Interviewer: What is the target?

Designer: MftE, the mycofactocin biosynthesis peptidyl-dipeptidase from Mycobacteriaceae, or possibly one domain of it.

Interviewer: And the site?

Designer: Helices, strands and loops form a largely nonpolar surface with several charged residues. All structures and binding effects here are model predictions, and experiments might show something different.

Interviewer: The target sequence is: MNSAYHRRVALRSELGNSTSSQLRDTSPTILIPVGSTEQHGPHLPLDTDTRIATAVARAVTADLDGSDHDQYLLAPAIAYGASGEHEGFAGTVSIGTAALTTVLVEYGRSWKPCARRVVFVNGHGGNLEAMRSAVRLLRTEGRDAAWCPCIAE

The starting minibinder, 76 residues long, is: SEFDFLDFELTPEQKKIMEEVLKNPPESMQEIFEDLADEFGEDFFDEDFDYKEYILENGQKSVNLLKAMLAAFKVR

Backbone model:
Amino acid sequence: MNSAYHRRVALRSELGNSTSSQLRDTSPTILIPVGSTEQHGPHLPLDTDTRIATAVARAVTADLDGSDHDQYLLAPAIAYGASGEHEGFAGTVSIGTAALTTVLVEYGRSWKPCARRVVFVNGHGGNLEAMRSAVRLLRTEGRDAAWCPCIAE
Amino acid sequence: SEFDFLDFELTPEQKKIMEEVLKNPPESMQEIFEDLADEFGEDFFDEDFDYKEYILENGQKSVNLLKAMLAAFKVR
């Protein structure tokens, strides 16, 4: 049984490669990329913010691989954000600030049984109000939640 | 303070840790960001905009910041 091997591989890399049994009795920090689907002019794809936030979070989890004391997992990205100011462009999809705030709050609330900390890695400036509101509420509830900006133009 | 963008308060010890980590930045993660730039492919190339340079510069700064935050969060 390679349970310990699967646990180390999954916990050092990506949440989606884990089973519930592998996460039981662990206390990881979860990194969640939060991006958008919106226009970035003629040069960049619609999911640029999501790709950047994911790459940043992935790079950090990979760099921390092999730490004996802390476990970090990359969660699947939230690929739709609050892009209302770009709604007039082909391919832009906004779920709105209110809905995004709700998603982030419920996401953070879901992790109490098995996560030490939840950190949203934000790739899109339009998400800032939702990000601040959600993290503020989660922290008021006593949860270890935080967010980090990705520096993108 | 230079950390006010976080929209939550860091303790003085946490701020000190962030400053220390950022002063001694982690090793470059250039290969990962080069792989990301390759995913964009030639279809998004424009001679007036170097998206590879854009991704490499912003990606590394963001990795450095995130690692500094995680180090600070180990301390209450």

What do F40L and Y54F do to the binder?

Designer: Its Phe40 rests on the target's Leu44, Pro45, Thr48 and Arg51, while its Tyr54 grazes target Leu44 and Ile52. The pair is predicted to be tolerated, without gain, so the start remains the working design. Leu40 keeps Pro45 and Arg51, and Phe54 has no steady contact.

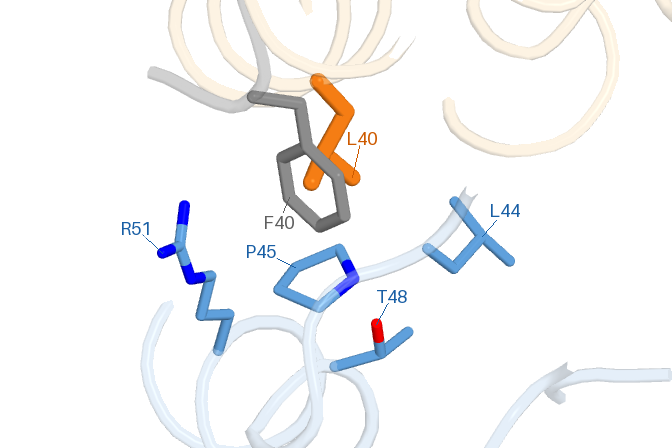
F40L near target Leu44, Pro45, Thr48 and Arg51, with the old side chain gray, the new orange and target residues blue. Each close-up shows one of several predicted models, with close polar atoms joined by dashes; the description keeps to bonds found in a majority of the models.

Interviewer: What about F5V with K61P?

Designer: Binder Phe5 lies against target Pro149, and binder Lys61 brushes target Ile151. The predicted effect is negative, and we drop both. The model cannot place this variant reliably. Proline may disrupt the binder's third helix, though losing the phenylalanine ring could also matter.

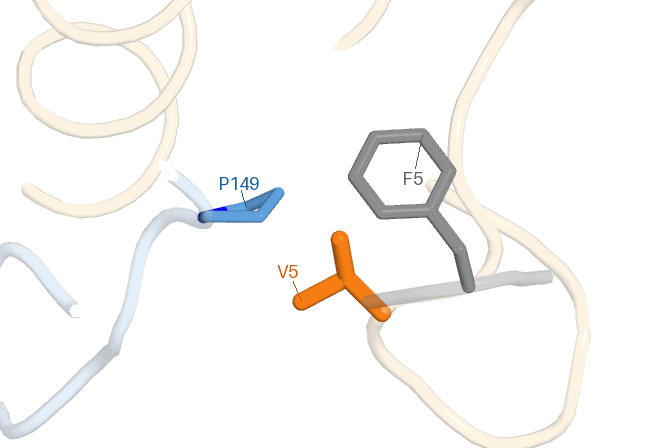
F5V beside target Pro149, overlaid on the earlier pose.

Interviewer: And Y51L with N58L?

Designer: In that helix, Tyr51 skims target Leu44 and Asn58 meets target Ala152. This variant is expected to be a stronger binder and becomes the working design. Leu51 settles on Leu44, while Leu58 reaches Ile52, Ile151 and Ala152. Leucines plausibly suit these nonpolar partners, but neither earns the credit alone.

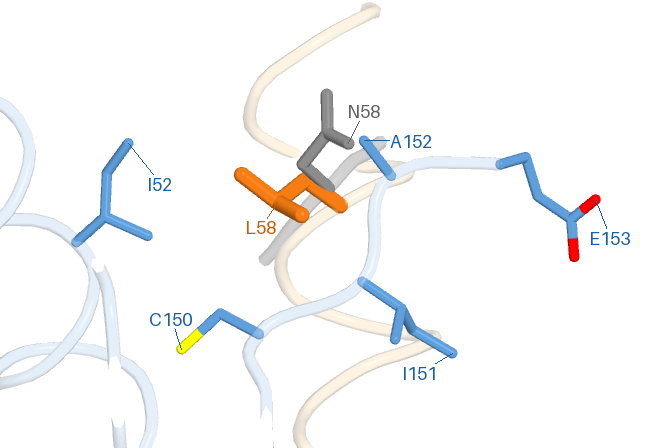
N58L near target Ile52, Ile151 and Ala152.

Interviewer: How does D7E fare?

Designer: The binder's loop residue Asp7 forms a salt bridge with target Arg136. The predicted effect is neutral, so aspartate stays. The longer glutamate keeps the bridge, touches Arg132 and Val135, and hydrogen-bonds to Trp147. Those additions bring no apparent benefit.

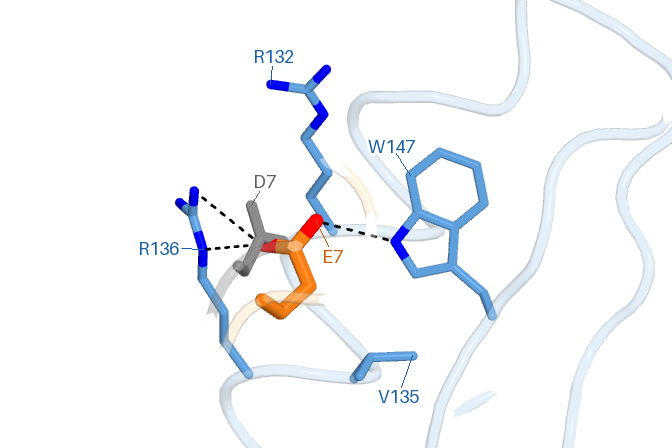
D7E with target Arg132, Val135, Arg136 and Trp147.

Interviewer: What happens with F33A?

Designer: Phe33, in the binder's second helix, covers target Ala55, Val56 and Ala59. Alanine is predicted to be tolerated, but isn't adopted. It makes no lasting contact, though binder Ile32 now reaches Val56, perhaps compensating for the ring.

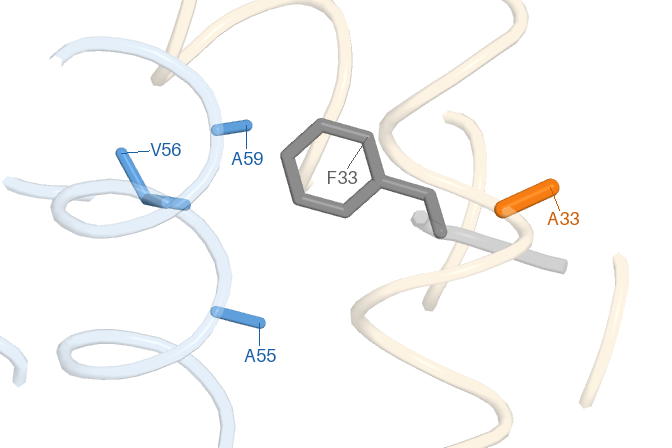
F33A opposite target Ala55, Val56 and Ala59.

Interviewer: And L70I?

Designer: Binder Leu70 sits against target Leu31 and Tyr72. The variant is about as likely to bind, by the model, and we keep leucine. Isoleucine retains Tyr72 and trades Leu31 for Leu64, apparently an even hydrophobic exchange.

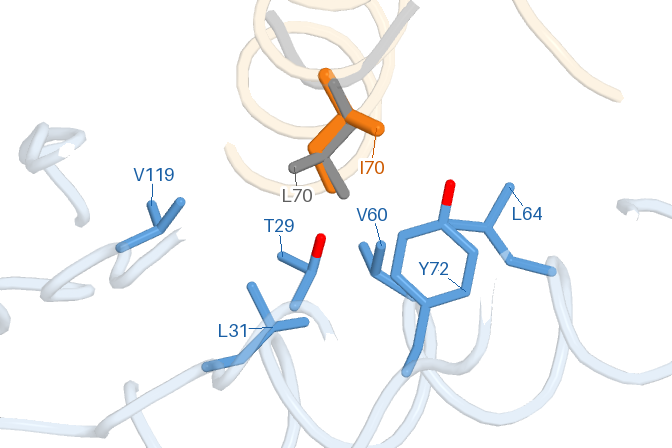
L70I near target Leu31, Leu64 and Tyr72.

Interviewer: What comes of D7V with K61R?

Designer: Both binder residues currently form salt bridges: Asp7 with target Arg136, and Lys61 with target Glu153, alongside contact with Ile151. The pair is predicted to be advantageous and joins the working design. Val7 lies against Arg132, Val135 and Arg136, while Arg61 only grazes its partners, so both bridges appear dispensable. Valine may suit the arginines' nonpolar stems, although its contribution isn't isolated.

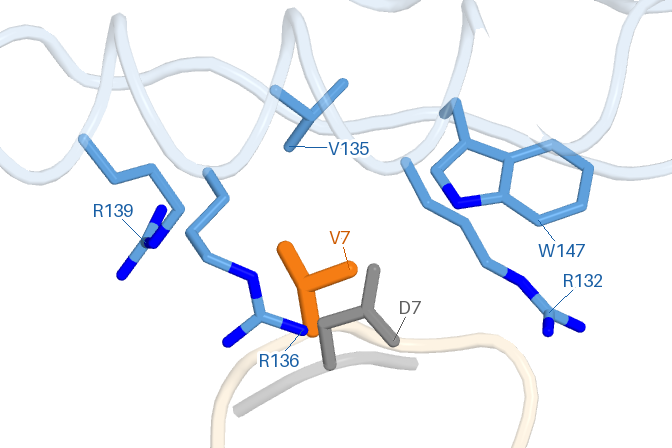
D7V among target Arg132, Val135 and Arg136.

Interviewer: What does F40L do alone?

Designer: Binder Phe40 now touches target Pro45, Thr48 and Arg51. The predicted effect is positive, and the mutation is carried forward. Leucine keeps those partners, and binder Ile55 gains contact with target Ile52, so the smaller side chain may let the helices settle. The earlier neutral result included Y54F and a different background, either of which could explain the contrast.

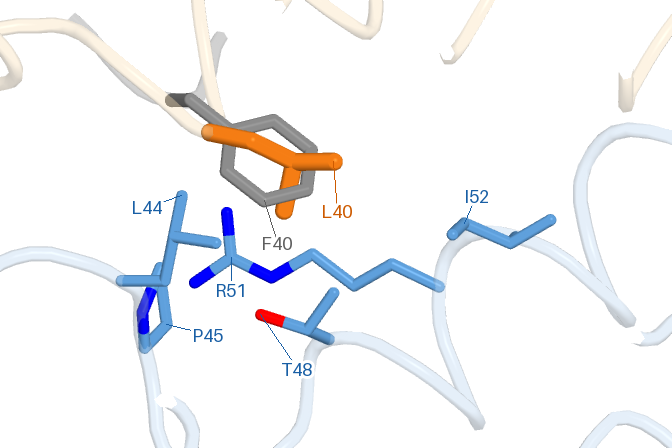
F40L near target Pro45, Thr48, Arg51 and Ile52.

Interviewer: How about I55A with L66A?

Designer: Binder Ile55 leans on target Ile52, and binder Leu66 on target Val60 and Cys148. The variant is less likely to bind, by the model, and is set aside. Ala55 loses steady contact and Ala66 scarcely reaches its partners. Shortening both side chains probably leaves gaps beneath the third helix.

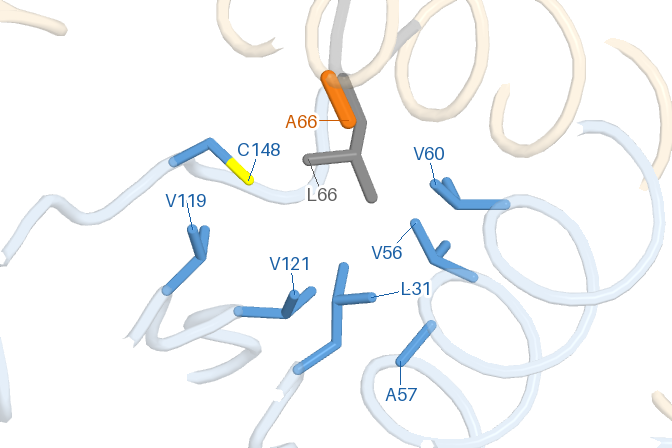
L66A facing target Val60 and Cys148.

Interviewer: And I55A by itself?

Designer: Binder Ile55's only target partner is Ile52. Alanine is predicted to be very damaging, so isoleucine stays. That contact disappears, as does binder Lys74's salt bridge with target Asp70. Ile55 may brace the whole helix. The contacts don't explain why the double mutation fares less badly, and we cannot assign L66A a cost of its own.

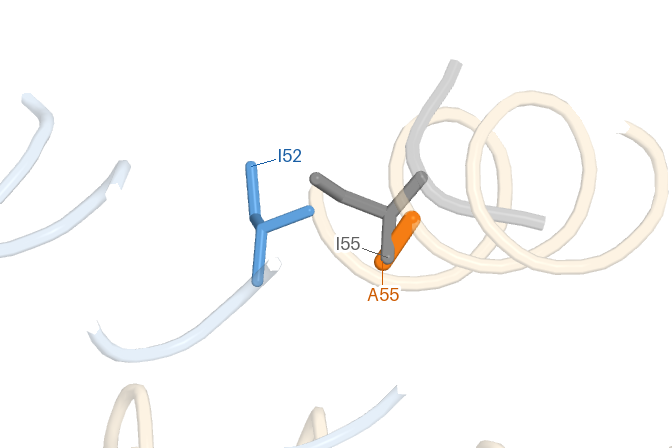
I55A beside target Ile52.

Interviewer: What about E39K with L66K?

Designer: Binder Glu39 just brushes target Arg51, while binder Leu66 rests on Val60 and Cys148. We expect a much weaker binder and keep neither mutation. No dependable binding arrangement emerges. Lys66 would put charge into a nonpolar patch, and Lys39 could repel Arg51, so either may contribute.

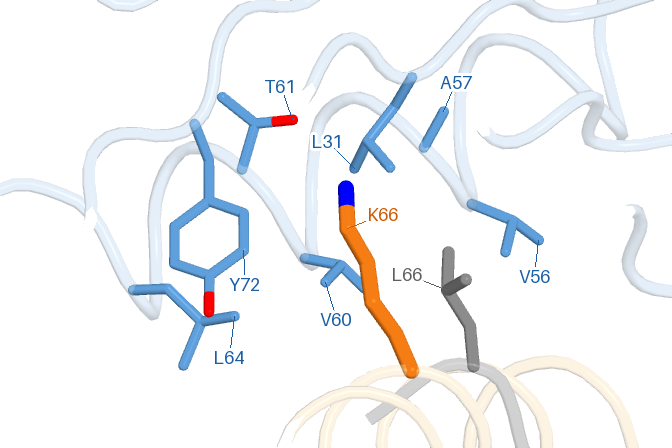
L66K near target Val56, Val60 and Leu64, overlaid on the earlier pose.

Interviewer: How do F8Q and S62R fare?

Designer: Binder Phe8 contacts target Arg139 and Ala146, and binder Ser62 sits against target Val56 and Cys150. The predicted effect is negative, so the working design stands. Gln8 hardly touches its partners. Arg62 retains serine's contacts and hydrogen-bonds to the Ile151 backbone, but binder Leu58 loses Ile151. The missing ring or crowding by arginine could be responsible.

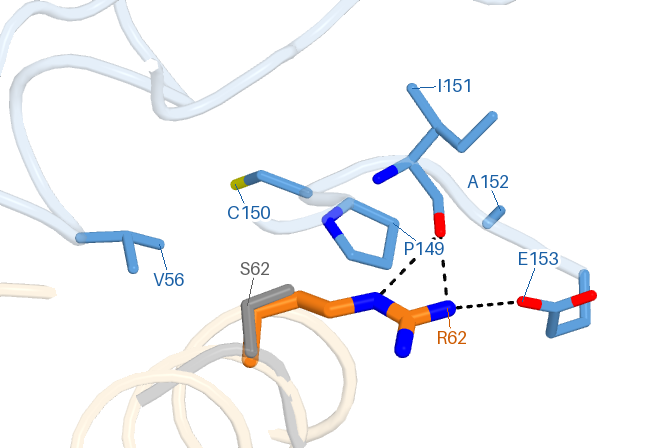
S62R near target Val56, Cys150 and Ile151.

Interviewer: And L40Q with L58Y?

Designer: Binder Leu40 covers target Pro45, Thr48 and Arg51, and binder Leu58 touches target Ile52 and Ile151. This is expected to be a weaker binder, so both leucines stay. Gln40 exchanges its packing for a backbone hydrogen bond to Arg51, while Tyr58 keeps its partners and adds Ala152. Lost packing at position 40 is a plausible cause, though tyrosine's bulk may matter too.

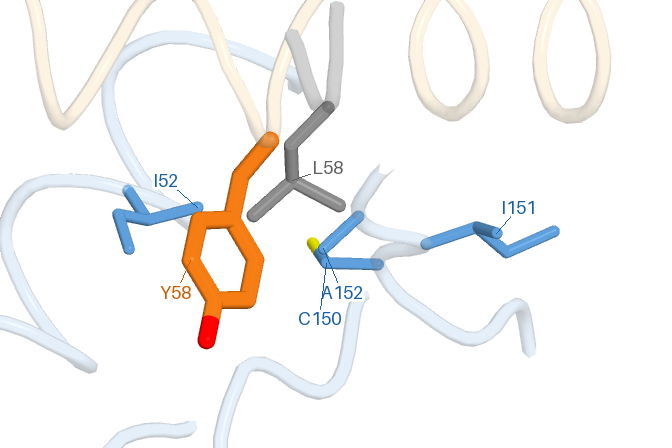
L58Y near target Ile52, Ile151 and Ala152.

Interviewer: What of L40H with F73W?

Designer: Binder Leu40 has the same partners, and binder Phe73 lies on target Arg117 and Ala146, with a backbone hydrogen bond to Arg117. The variant is far less likely to bind, by the model, and is discarded. His40 retains only Arg51. Trp73 adds Val119, Ala145 and a hydrogen bond to Asp144, but binder Val7 and Phe8 lose contacts. Histidine may be too polar, or tryptophan may displace that loop.

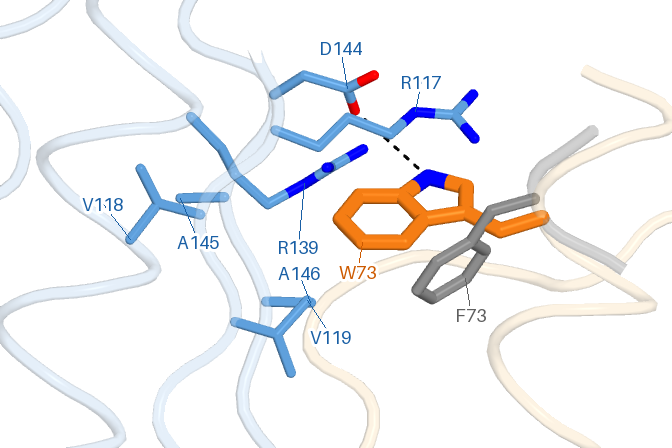
F73W near target Arg117, Val119, Asp144 and Ala146.

Interviewer: What does K67R do?

Designer: Binder Lys67 touches target Val60 and forms a salt bridge with Asp63. Arginine is predicted to be tolerated, with no advantage, so lysine remains. Both interactions persist, suggesting that either long, positive side chain serves.

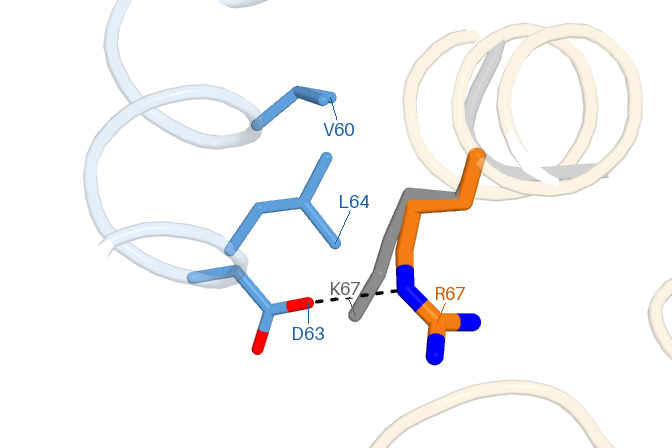
K67R beside target Val60 and Asp63.

Interviewer: And L36I with F44L?

Designer: Binder Leu36 meets target Ile52, and binder Phe44 lies over the target's His43 and Leu44. The pair is predicted to be damaging and isn't kept. Ile36 shifts to Ala55, and the new leucine reaches only His43. Both mutations preserve hydrophobicity, so shape probably matters at one or both positions.

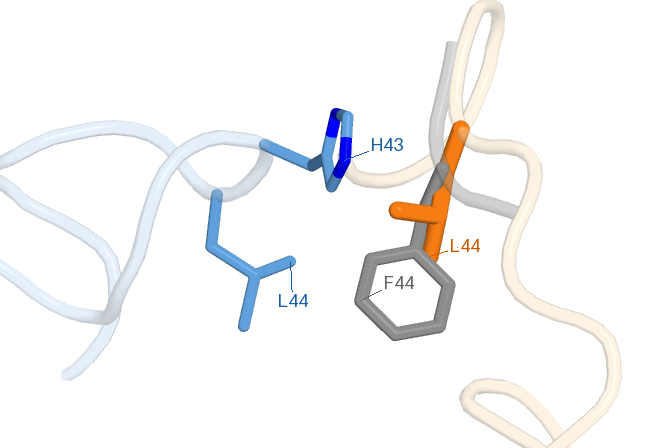
F44L beside target His43 and Leu44.

Interviewer: Which design comes out best overall?

Designer: The one carrying D7V, F40L, Y51L, N58L and K61R. It is expected to be a much stronger binder than the start, and the model is confident in its interface.

Its sequence is: SEFDFLVFELTPEQKKIMEEVLKNPPESMQEIFEDLADELGEDFFDEDFDLKEYILELGQRSVNLLKAMLAAFKVR

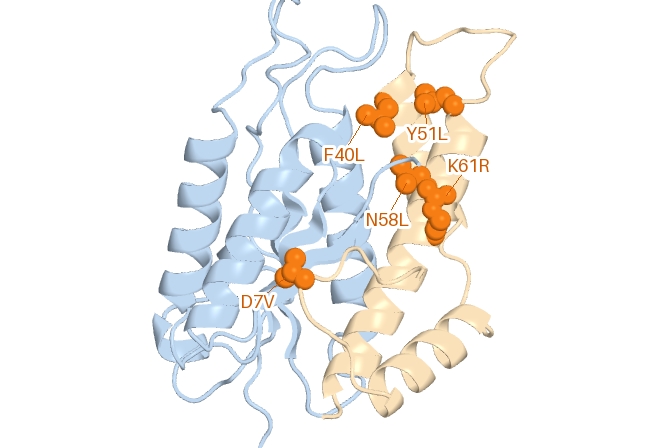
The final complex, with the target pale blue, the binder pale orange and side chains differing from the start as orange spheres.

Interviewer: So what does this target want from a binder?

Designer: The predictions favor well-fitted hydrophobic side chains. The clearest cases are binder Ile55 against target Ile52, and binder Leu40 against target Pro45, Thr48 and Arg51. Paired mutations also support leucines at binder positions 51 and 58, valine at 7, and retaining Leu36, Leu66 and the phenylalanines at 5, 8, 44 and 73. Binder positions 33 and 70 are more forgiving, and 67 accepts lysine or arginine opposite target Asp63.

The predictions argue against shrinking Ile55 and, less certainly, against proline at 61, polar residues at 40, charge at 66 and extra bulk at 62 or 73. They favor preserving nonpolar fit over adding hydrogen bonds or salt bridges.